Interviewer: The starting design is a 94-residue minibinder against 8-oxo-dGTP diphosphatase.

Target sequence: MAKKYIRVVGAVIEDDNNFILCAQRPEGKNLALKWEFPGGKIEEGETPDEALKRELVEEMTLDISIGEKITTTEYEYDFGIVELTTYYAKILAGEIELLEHVQMKWVDPAEIDKLDWAPADIPAIGIIKRKSGNRV

Starting binder: MSVLEIVREAVESANSRDSPAEVAERIKERLEREGFRARVKEGKGHAILYAEAPDGETVEIYAILRRGELRMVIFERKGDRYRANTVVSRREER

Folding the sequences together gives this model.
Amino acid sequence: MAKKYIRVVGAVIEDDNNFILCAQRPEGKNLALKWEFPGGKIEEGETPDEALKRELVEEMTLDISIGEKITTTEYEYDFGIVELTTYYAKILAGEIELLEHVQMKWVDPAEIDKLDWAPADIPAIGIIKRKSGNRV
Amino acid sequence: MSVLEIVREAVESANSRDSPAEVAERIKERLEREGFRARVKEGKGHAILYAEAPDGETVEIYAILRRGELRMVIFERKGDRYRANTVVSRREER
């Protein structure tokens, strides 16, 4: 059976201390209890920015500003091929409400690789960690 | 009448068959009577209303239908002031 191709965006949301919002996927879905950057599928007629803003409203009731692209990663899962593009982001408005995820953590980027990440998210983790190591 | 009151009224008057876009279009018409310029972008299971008042206030309203629930998330901005509100209506699906 041919695997479907899924274009996905994810937000690497930084707070004022450069801690990063990480979210844990629910049970009963693909990649259950794995950690991910919040986001989701780009729908037809959406730009990546539009999709990412919409997903953060749907999942967490947050309005975000979208900054620099981090990377695009293609990963083959049993359920499909995921193309994940991640962006740095900041919260503009709203209070976090977890409508999909089972928990969230604000994580020091130096420690970010210690969570049990979904495979597609891992290349972005390496980049984020290197940038935190090179900052003053 | 405030943006939040307009949204609440639209949600209260909506029937269970109204799409997010239909609810958003009614809100758009109400905001236009208040002097806003507005547009609605429809998507799958959601709609986004963008509006701007003559005084520079901007409003974004996400109408999201998910798991039998119509959720309206409202962001109002003017200068450095931000206001966020959520209106939720449960729809019974049979």

How does the binder sit?

Designer: All structures and binding effects described here are computed, not measured. The binder lays its sheet across a target helix, with H46, Y62, I64, V73 and F75 covering the patch around target R54, V57 and E58. Charged side chains surround this core. Binder K41 pairs with target E50 and hydrogen-bonds to the G45 backbone, binder R71 pairs with target E97, and binder R66 and R67 reach target E100. Each mutant is compared with the parent, meaning the best design so far.

Interviewer: What does R66K+D80R+R90Q do?

Designer: It is predicted to bind more tightly and becomes the parent. Binder R66 forms salt bridges with target E58 and E100 but lies near the positive target K29. Lysine keeps the E100 bridge without that close approach, which may relieve repulsion. Positions 80 and 90 make no lasting target contact before or after, though no substitution can be credited alone.

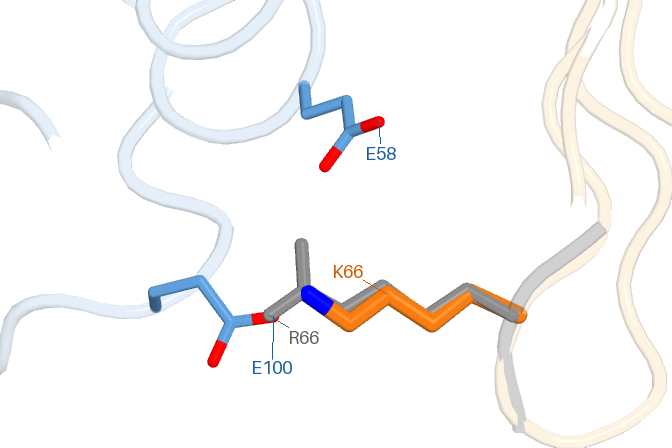
R66K is shown near target E58 and E100, with the old side chain gray, the new one orange and target residues blue. Dashes in these pictures mark polar contacts in a single prediction; a bond that most other predictions lack is treated as absent in the text.

Interviewer: How does K66E+R71T+Y82F fare?

Designer: It is computed to be strongly unfavorable, and the binder cannot be placed reliably. In the parent, K66 and R71 pair with target E100 and E97, while Y82 rests on target A93. Reversing one charge and removing another beside an acidic loop is a plausible cause.

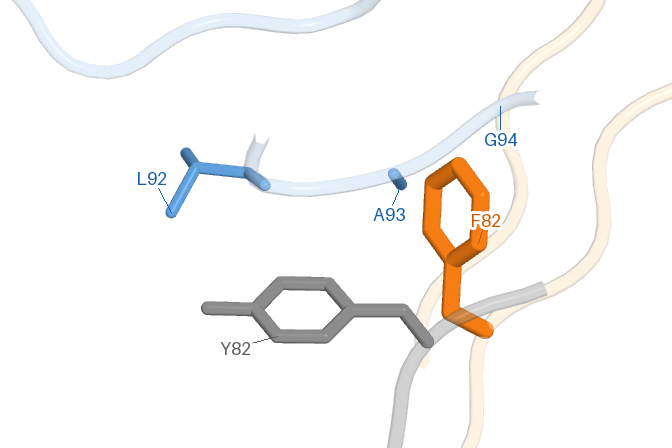
Y82F is shown with target L92, A93 and G94.

Interviewer: And H46K+Y62F+A84L?

Designer: This mutant is predicted to bind far more weakly. Binder H46 lies against target R54, whereas lysine reaches target E43 and E58 but puts a positive charge beside that arginine. F62 keeps the tyrosine's contacts, and position 84 only grazes the target either way. Elsewhere, binder I64, R67 and F75 lose contact with target V57, the L99 backbone and L62, respectively. The new salt bridges apparently cannot offset the wider disruption.

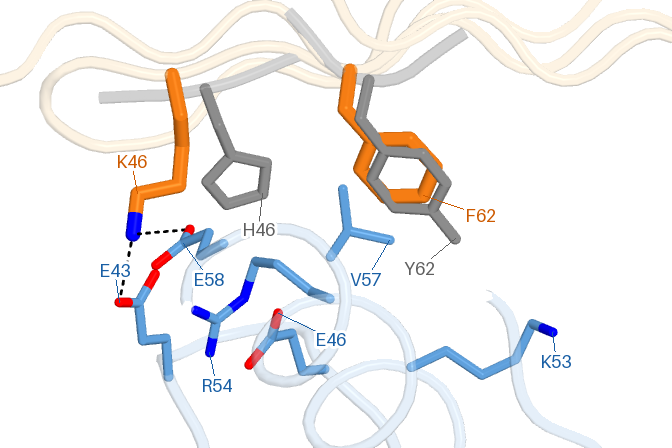
H46K and Y62F appear with target E43, E46, K53, R54, V57 and E58.

Interviewer: What about K41N+K66N+A84Q?

Designer: Much weaker binding is predicted, with no dependable bound arrangement. The parent's lysines hold separate parts of the target, K41 at G45 and E50, and K66 at E100, while A84 is marginal. Short, neutral asparagines cannot form those salt bridges, which may account for the loss.

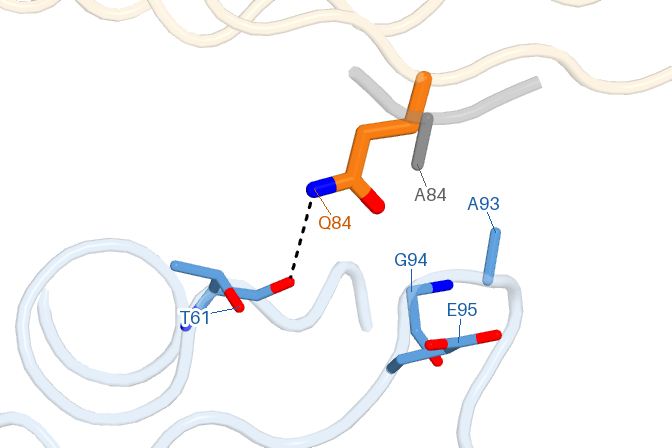
A84Q is drawn beside target T61, A93, G94 and E95.

Interviewer: What happens with R71Y?

Designer: It is predicted to bind more weakly. Tyrosine still leans on target L99, but the arginine's salt bridge to target E97 is gone. Binder R67 also loses target E100, and K41 its backbone hydrogen bond, despite new packing by binder K66 and A84. Covering the leucine seems to be only part of this position's job.

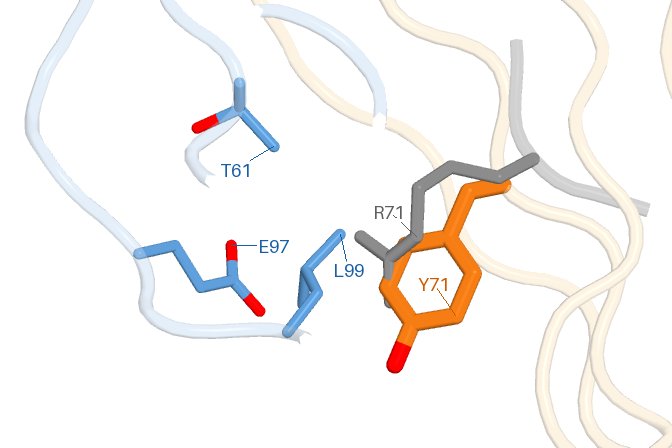
R71Y is shown with target T61, E97 and L99.

Interviewer: And Y82R?

Designer: That substitution is computed to be favorable, so it joins the parent. Tyrosine contacts target A93, whereas arginine lies against target L92. Arginine's long chain can pack while its charged tip stays in water, and positive charge may suit this acidic target. No new salt bridge appears at this position, however, so the reason is uncertain.

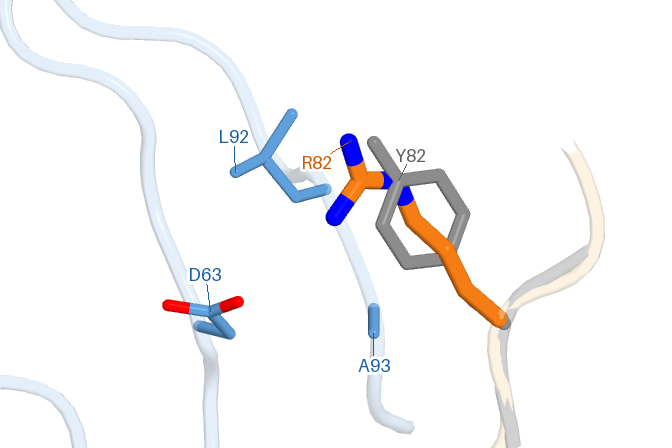
Y82R appears beside target D63, L92 and A93.

Interviewer: What comes of K41Y+Y62E+R82Y?

Designer: The mutant is predicted to bind far more weakly, and its placement is uncertain. It gives up the lysine paired with target E50, replaces the ring over target R54 and V57 with an acid, and removes the arginine at target L92. Any of these could contribute.

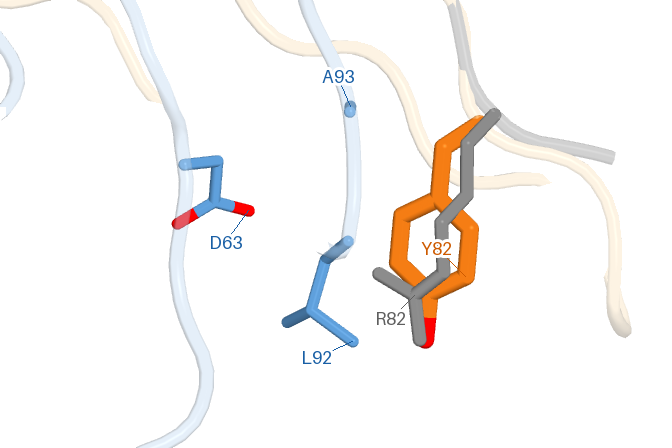
R82Y, laid onto the parent's pose, is shown with target D63, L92 and A93.

Interviewer: How about E57A+E60N+R67K?

Designer: Predicted binding is about the same, and the parent stays. Binder position 57 makes no lasting contact either way. N60 removes a negative charge near target D63. K67 avoids the arginine's approach to target K29, but only brushes E100 instead of forming a salt bridge. These effects may cancel, or each may be small.

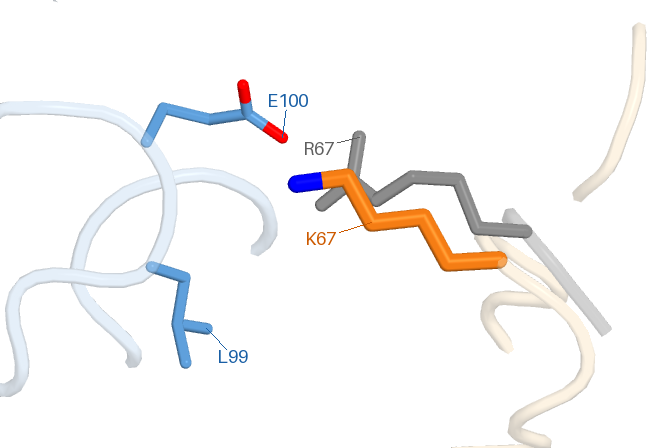
R67K is drawn with target L99 and E100.

Interviewer: What does R71Q+F75L+R82Y give?

Designer: It is computed to be highly unfavorable, leaving no trustworthy picture of the complex. Glutamine lacks the charge that pairs with target E97, leucine is smaller than the ring spanning target V57, L62 and D63, and tyrosine displaces the arginine at target L92. Losses in both core and rim may be adding up.

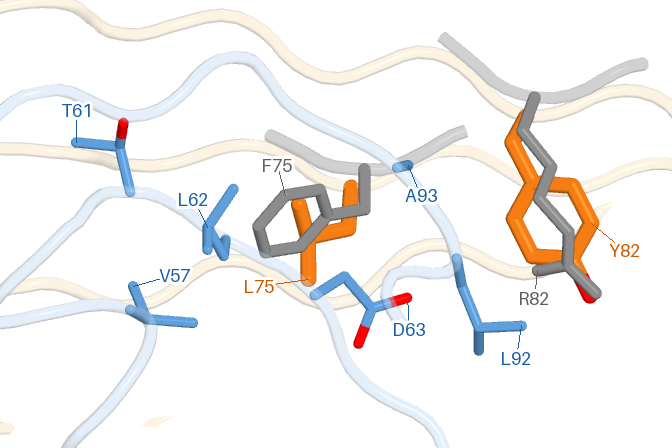
F75L and R82Y appear with target V57, T61, L62, D63, L92 and A93.

Interviewer: What about E60K?

Designer: Computed binding is essentially unchanged, so it is not kept. Binder E60 sits near the like-charged target D63, and lysine turns that into a salt bridge, while binder F75 gains contact with target A93. Perhaps water screens this spot enough that neither repulsion nor attraction matters much.

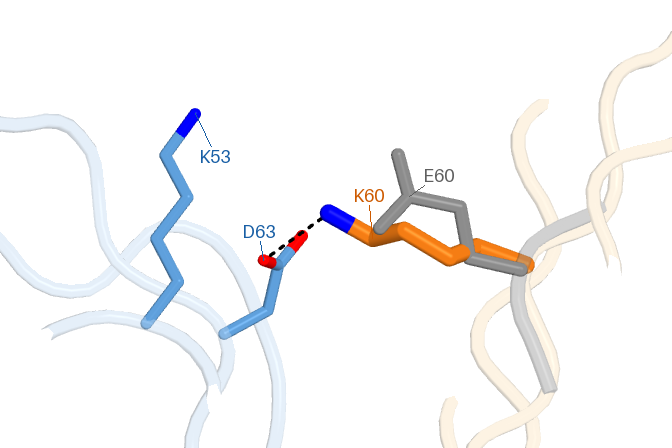
E60K is shown beside target K53 and D63.

Interviewer: And R82M?

Designer: Weaker binding is predicted. Methionine keeps the contact with target L92 and adds A93, which binder F75 now also touches, so the contacts do not explain the decline. Since arginine outperforms both methionine and tyrosine, its charge or polarity may be what counts.

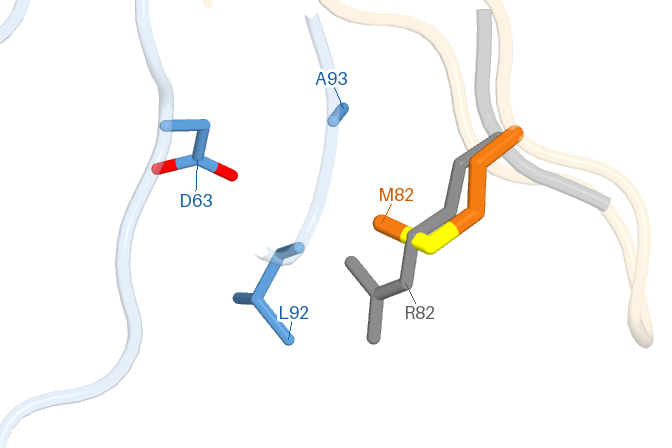
R82M is drawn with target D63, L92 and A93.

Interviewer: How does I64M+K66V+R82I compare?

Designer: It is predicted to bind much more weakly. M64 keeps target E58 but loses V57. K66, which in this parent bridges target E58 and E100, gives way to a valine with no stable contact. I82 touches target L92 and A93, as methionine does. Binder R67 also loses its bridge to target E100, and F75 trades target L62 for A93, so the damage is probably shared.

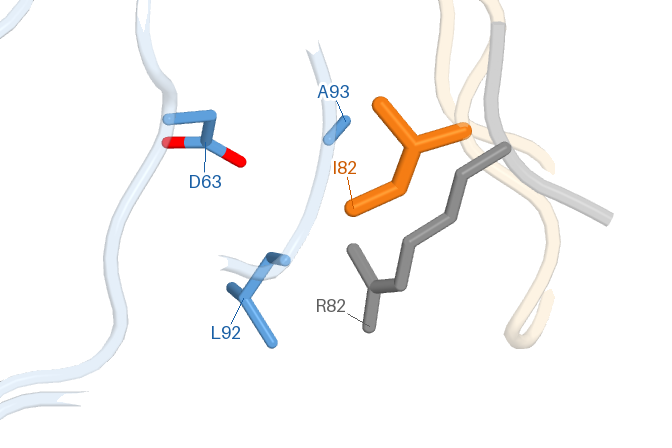
R82I appears with target D63, L92 and A93.

Interviewer: What is the effect of F75I?

Designer: The substitution is computed to be unfavorable. Phenylalanine spans target V57, L62 and D63, while isoleucine reaches only D63, and binder V73 loses target T61. A new salt bridge from binder R77 to target D63 does not compensate. This patch seems to need the ring's breadth as well as its hydrophobicity.

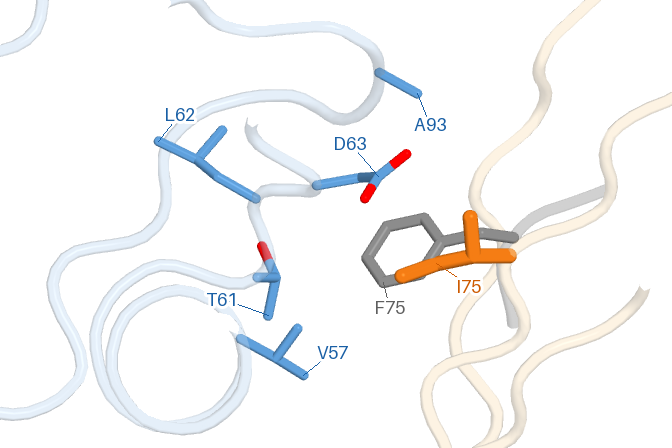
F75I is shown among target V57, T61, L62, D63 and A93.

Interviewer: And E60N on its own?

Designer: It makes no appreciable difference to predicted binding, and the parent stands. Asparagine removes the charge near target D63 and finds no steady partner, while binder F75 picks up target A93. Acidic, basic and neutral side chains thus fare alike at position 60.

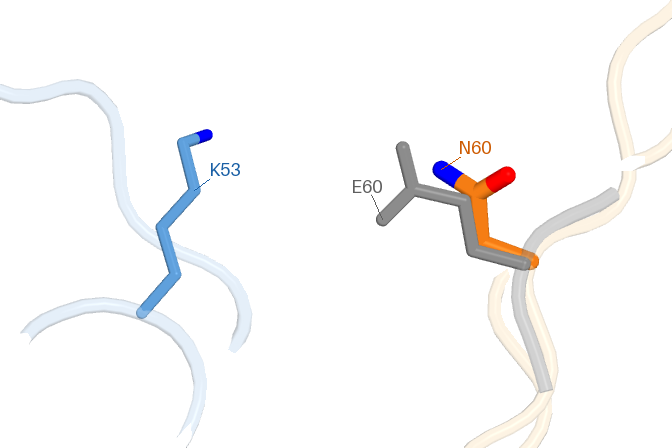
E60N is drawn near target K53.

Interviewer: What does K44P do?

Designer: It is computed to be neutral and is not carried forward. The lysine in this binder loop only skims target E43, whereas proline settles against it. The loop apparently tolerates a more rigid residue without profiting from the closer contact.

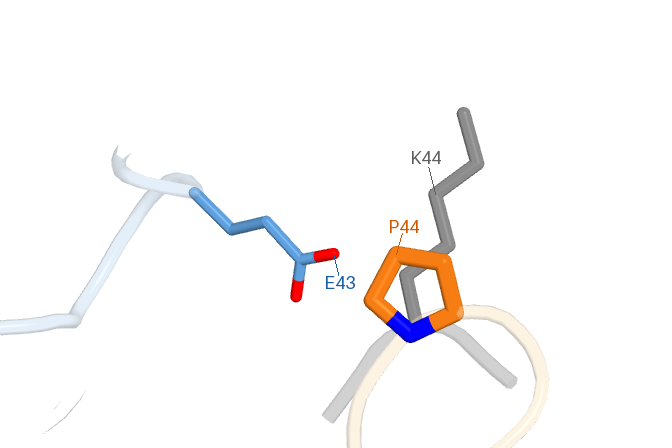
K44P appears beside target E43.

Interviewer: How about Y62N?

Designer: This mutant is predicted to bind more weakly. Tyrosine covers target R54 and V57, but asparagine retains only V57. Binder H46 gains a hydrogen bond to target E43, and F75 touches target A93, without making up the difference. An aromatic ring likely offers the target arginine a broad surface that a small amide cannot.

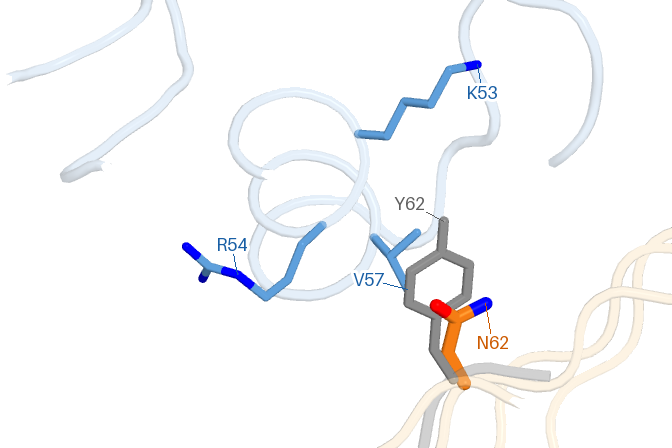
Y62N is shown with target K53, R54 and V57.

Interviewer: What happens with Y62S+R71Q+F75Q?

Designer: Far weaker binding is predicted, and no reliable binding geometry emerges. The rings around target V57 become smaller polar groups, and the charge facing target E97 disappears. That agrees with the single substitutions at these positions, although their shares cannot be separated here.

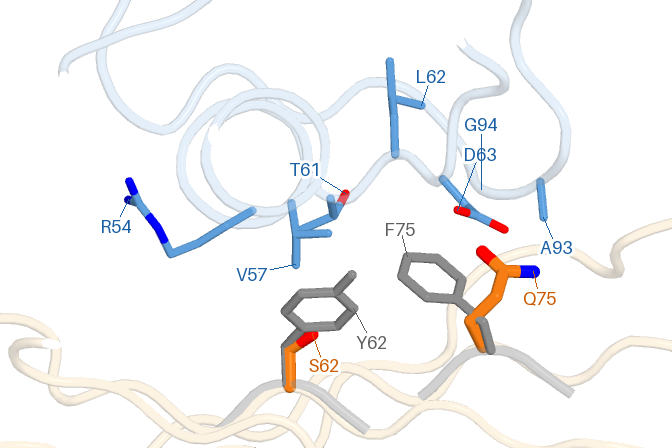
F75Q and Y62S, laid onto the parent's pose, appear with target R54, V57, T61, L62, D63, A93 and G94.

Interviewer: And R71F?

Designer: It is computed to be unfavorable. Like tyrosine, phenylalanine keeps target L99 but forfeits the salt bridge to E97. Again binder K66 gains contact with target L99 while R67 loses its bridge to target E100. Both rings point to a need for positive charge here.

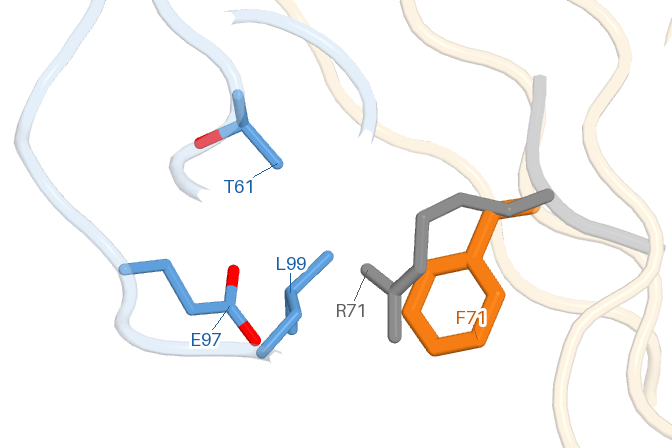
R71F is drawn with target T61, E97 and L99.

Interviewer: Which design is best overall?

Designer: The one carrying R66K+D80R+Y82R+R90Q. It is predicted to bind far more tightly than the start, with a confidently modelled interface.

Final sequence: MSVLEIVREAVESANSRDSPAEVAERIKERLEREGFRARVKEGKGHAILYAEAPDGETVEIYAILKRGELRMVIFERKGRRRRANTVVSQREER

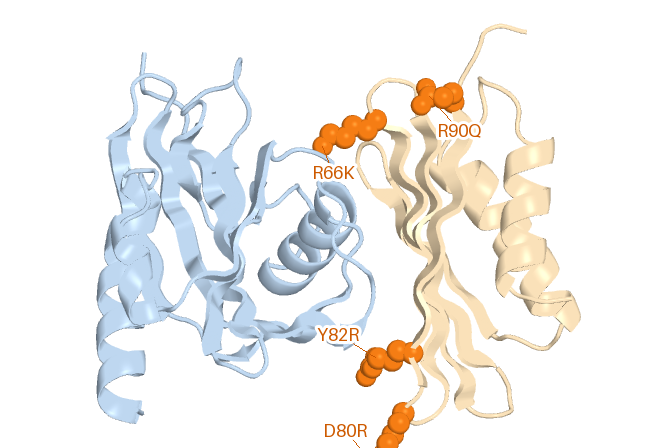
The whole final complex shows the target in pale blue and the binder in pale orange, with side chains that differ from the start as orange spheres.

Interviewer: What does this target want from a binder?

Designer: The predictions favor a hydrophobic sheet face over target V57 and its neighbors, with aromatic rings at binder 62 and 75 and the branched I64 and V73 alongside. Around it, they favor positive side chains facing the target's acids: binder K41 at E50, K66 at E58 and E100, and R71 at E97. Of those, only R71 is supported by single substitutions. At binder 82, beside target L92, arginine is preferred to tyrosine or methionine.

Binder positions 44 and 60 appear tolerant. The changes to avoid are shrinking the central rings, neutralizing or reversing those key positive charges, and possibly placing a lysine beside target R54. An added contact or salt bridge does not by itself mean tighter predicted binding, especially when existing packing is lost.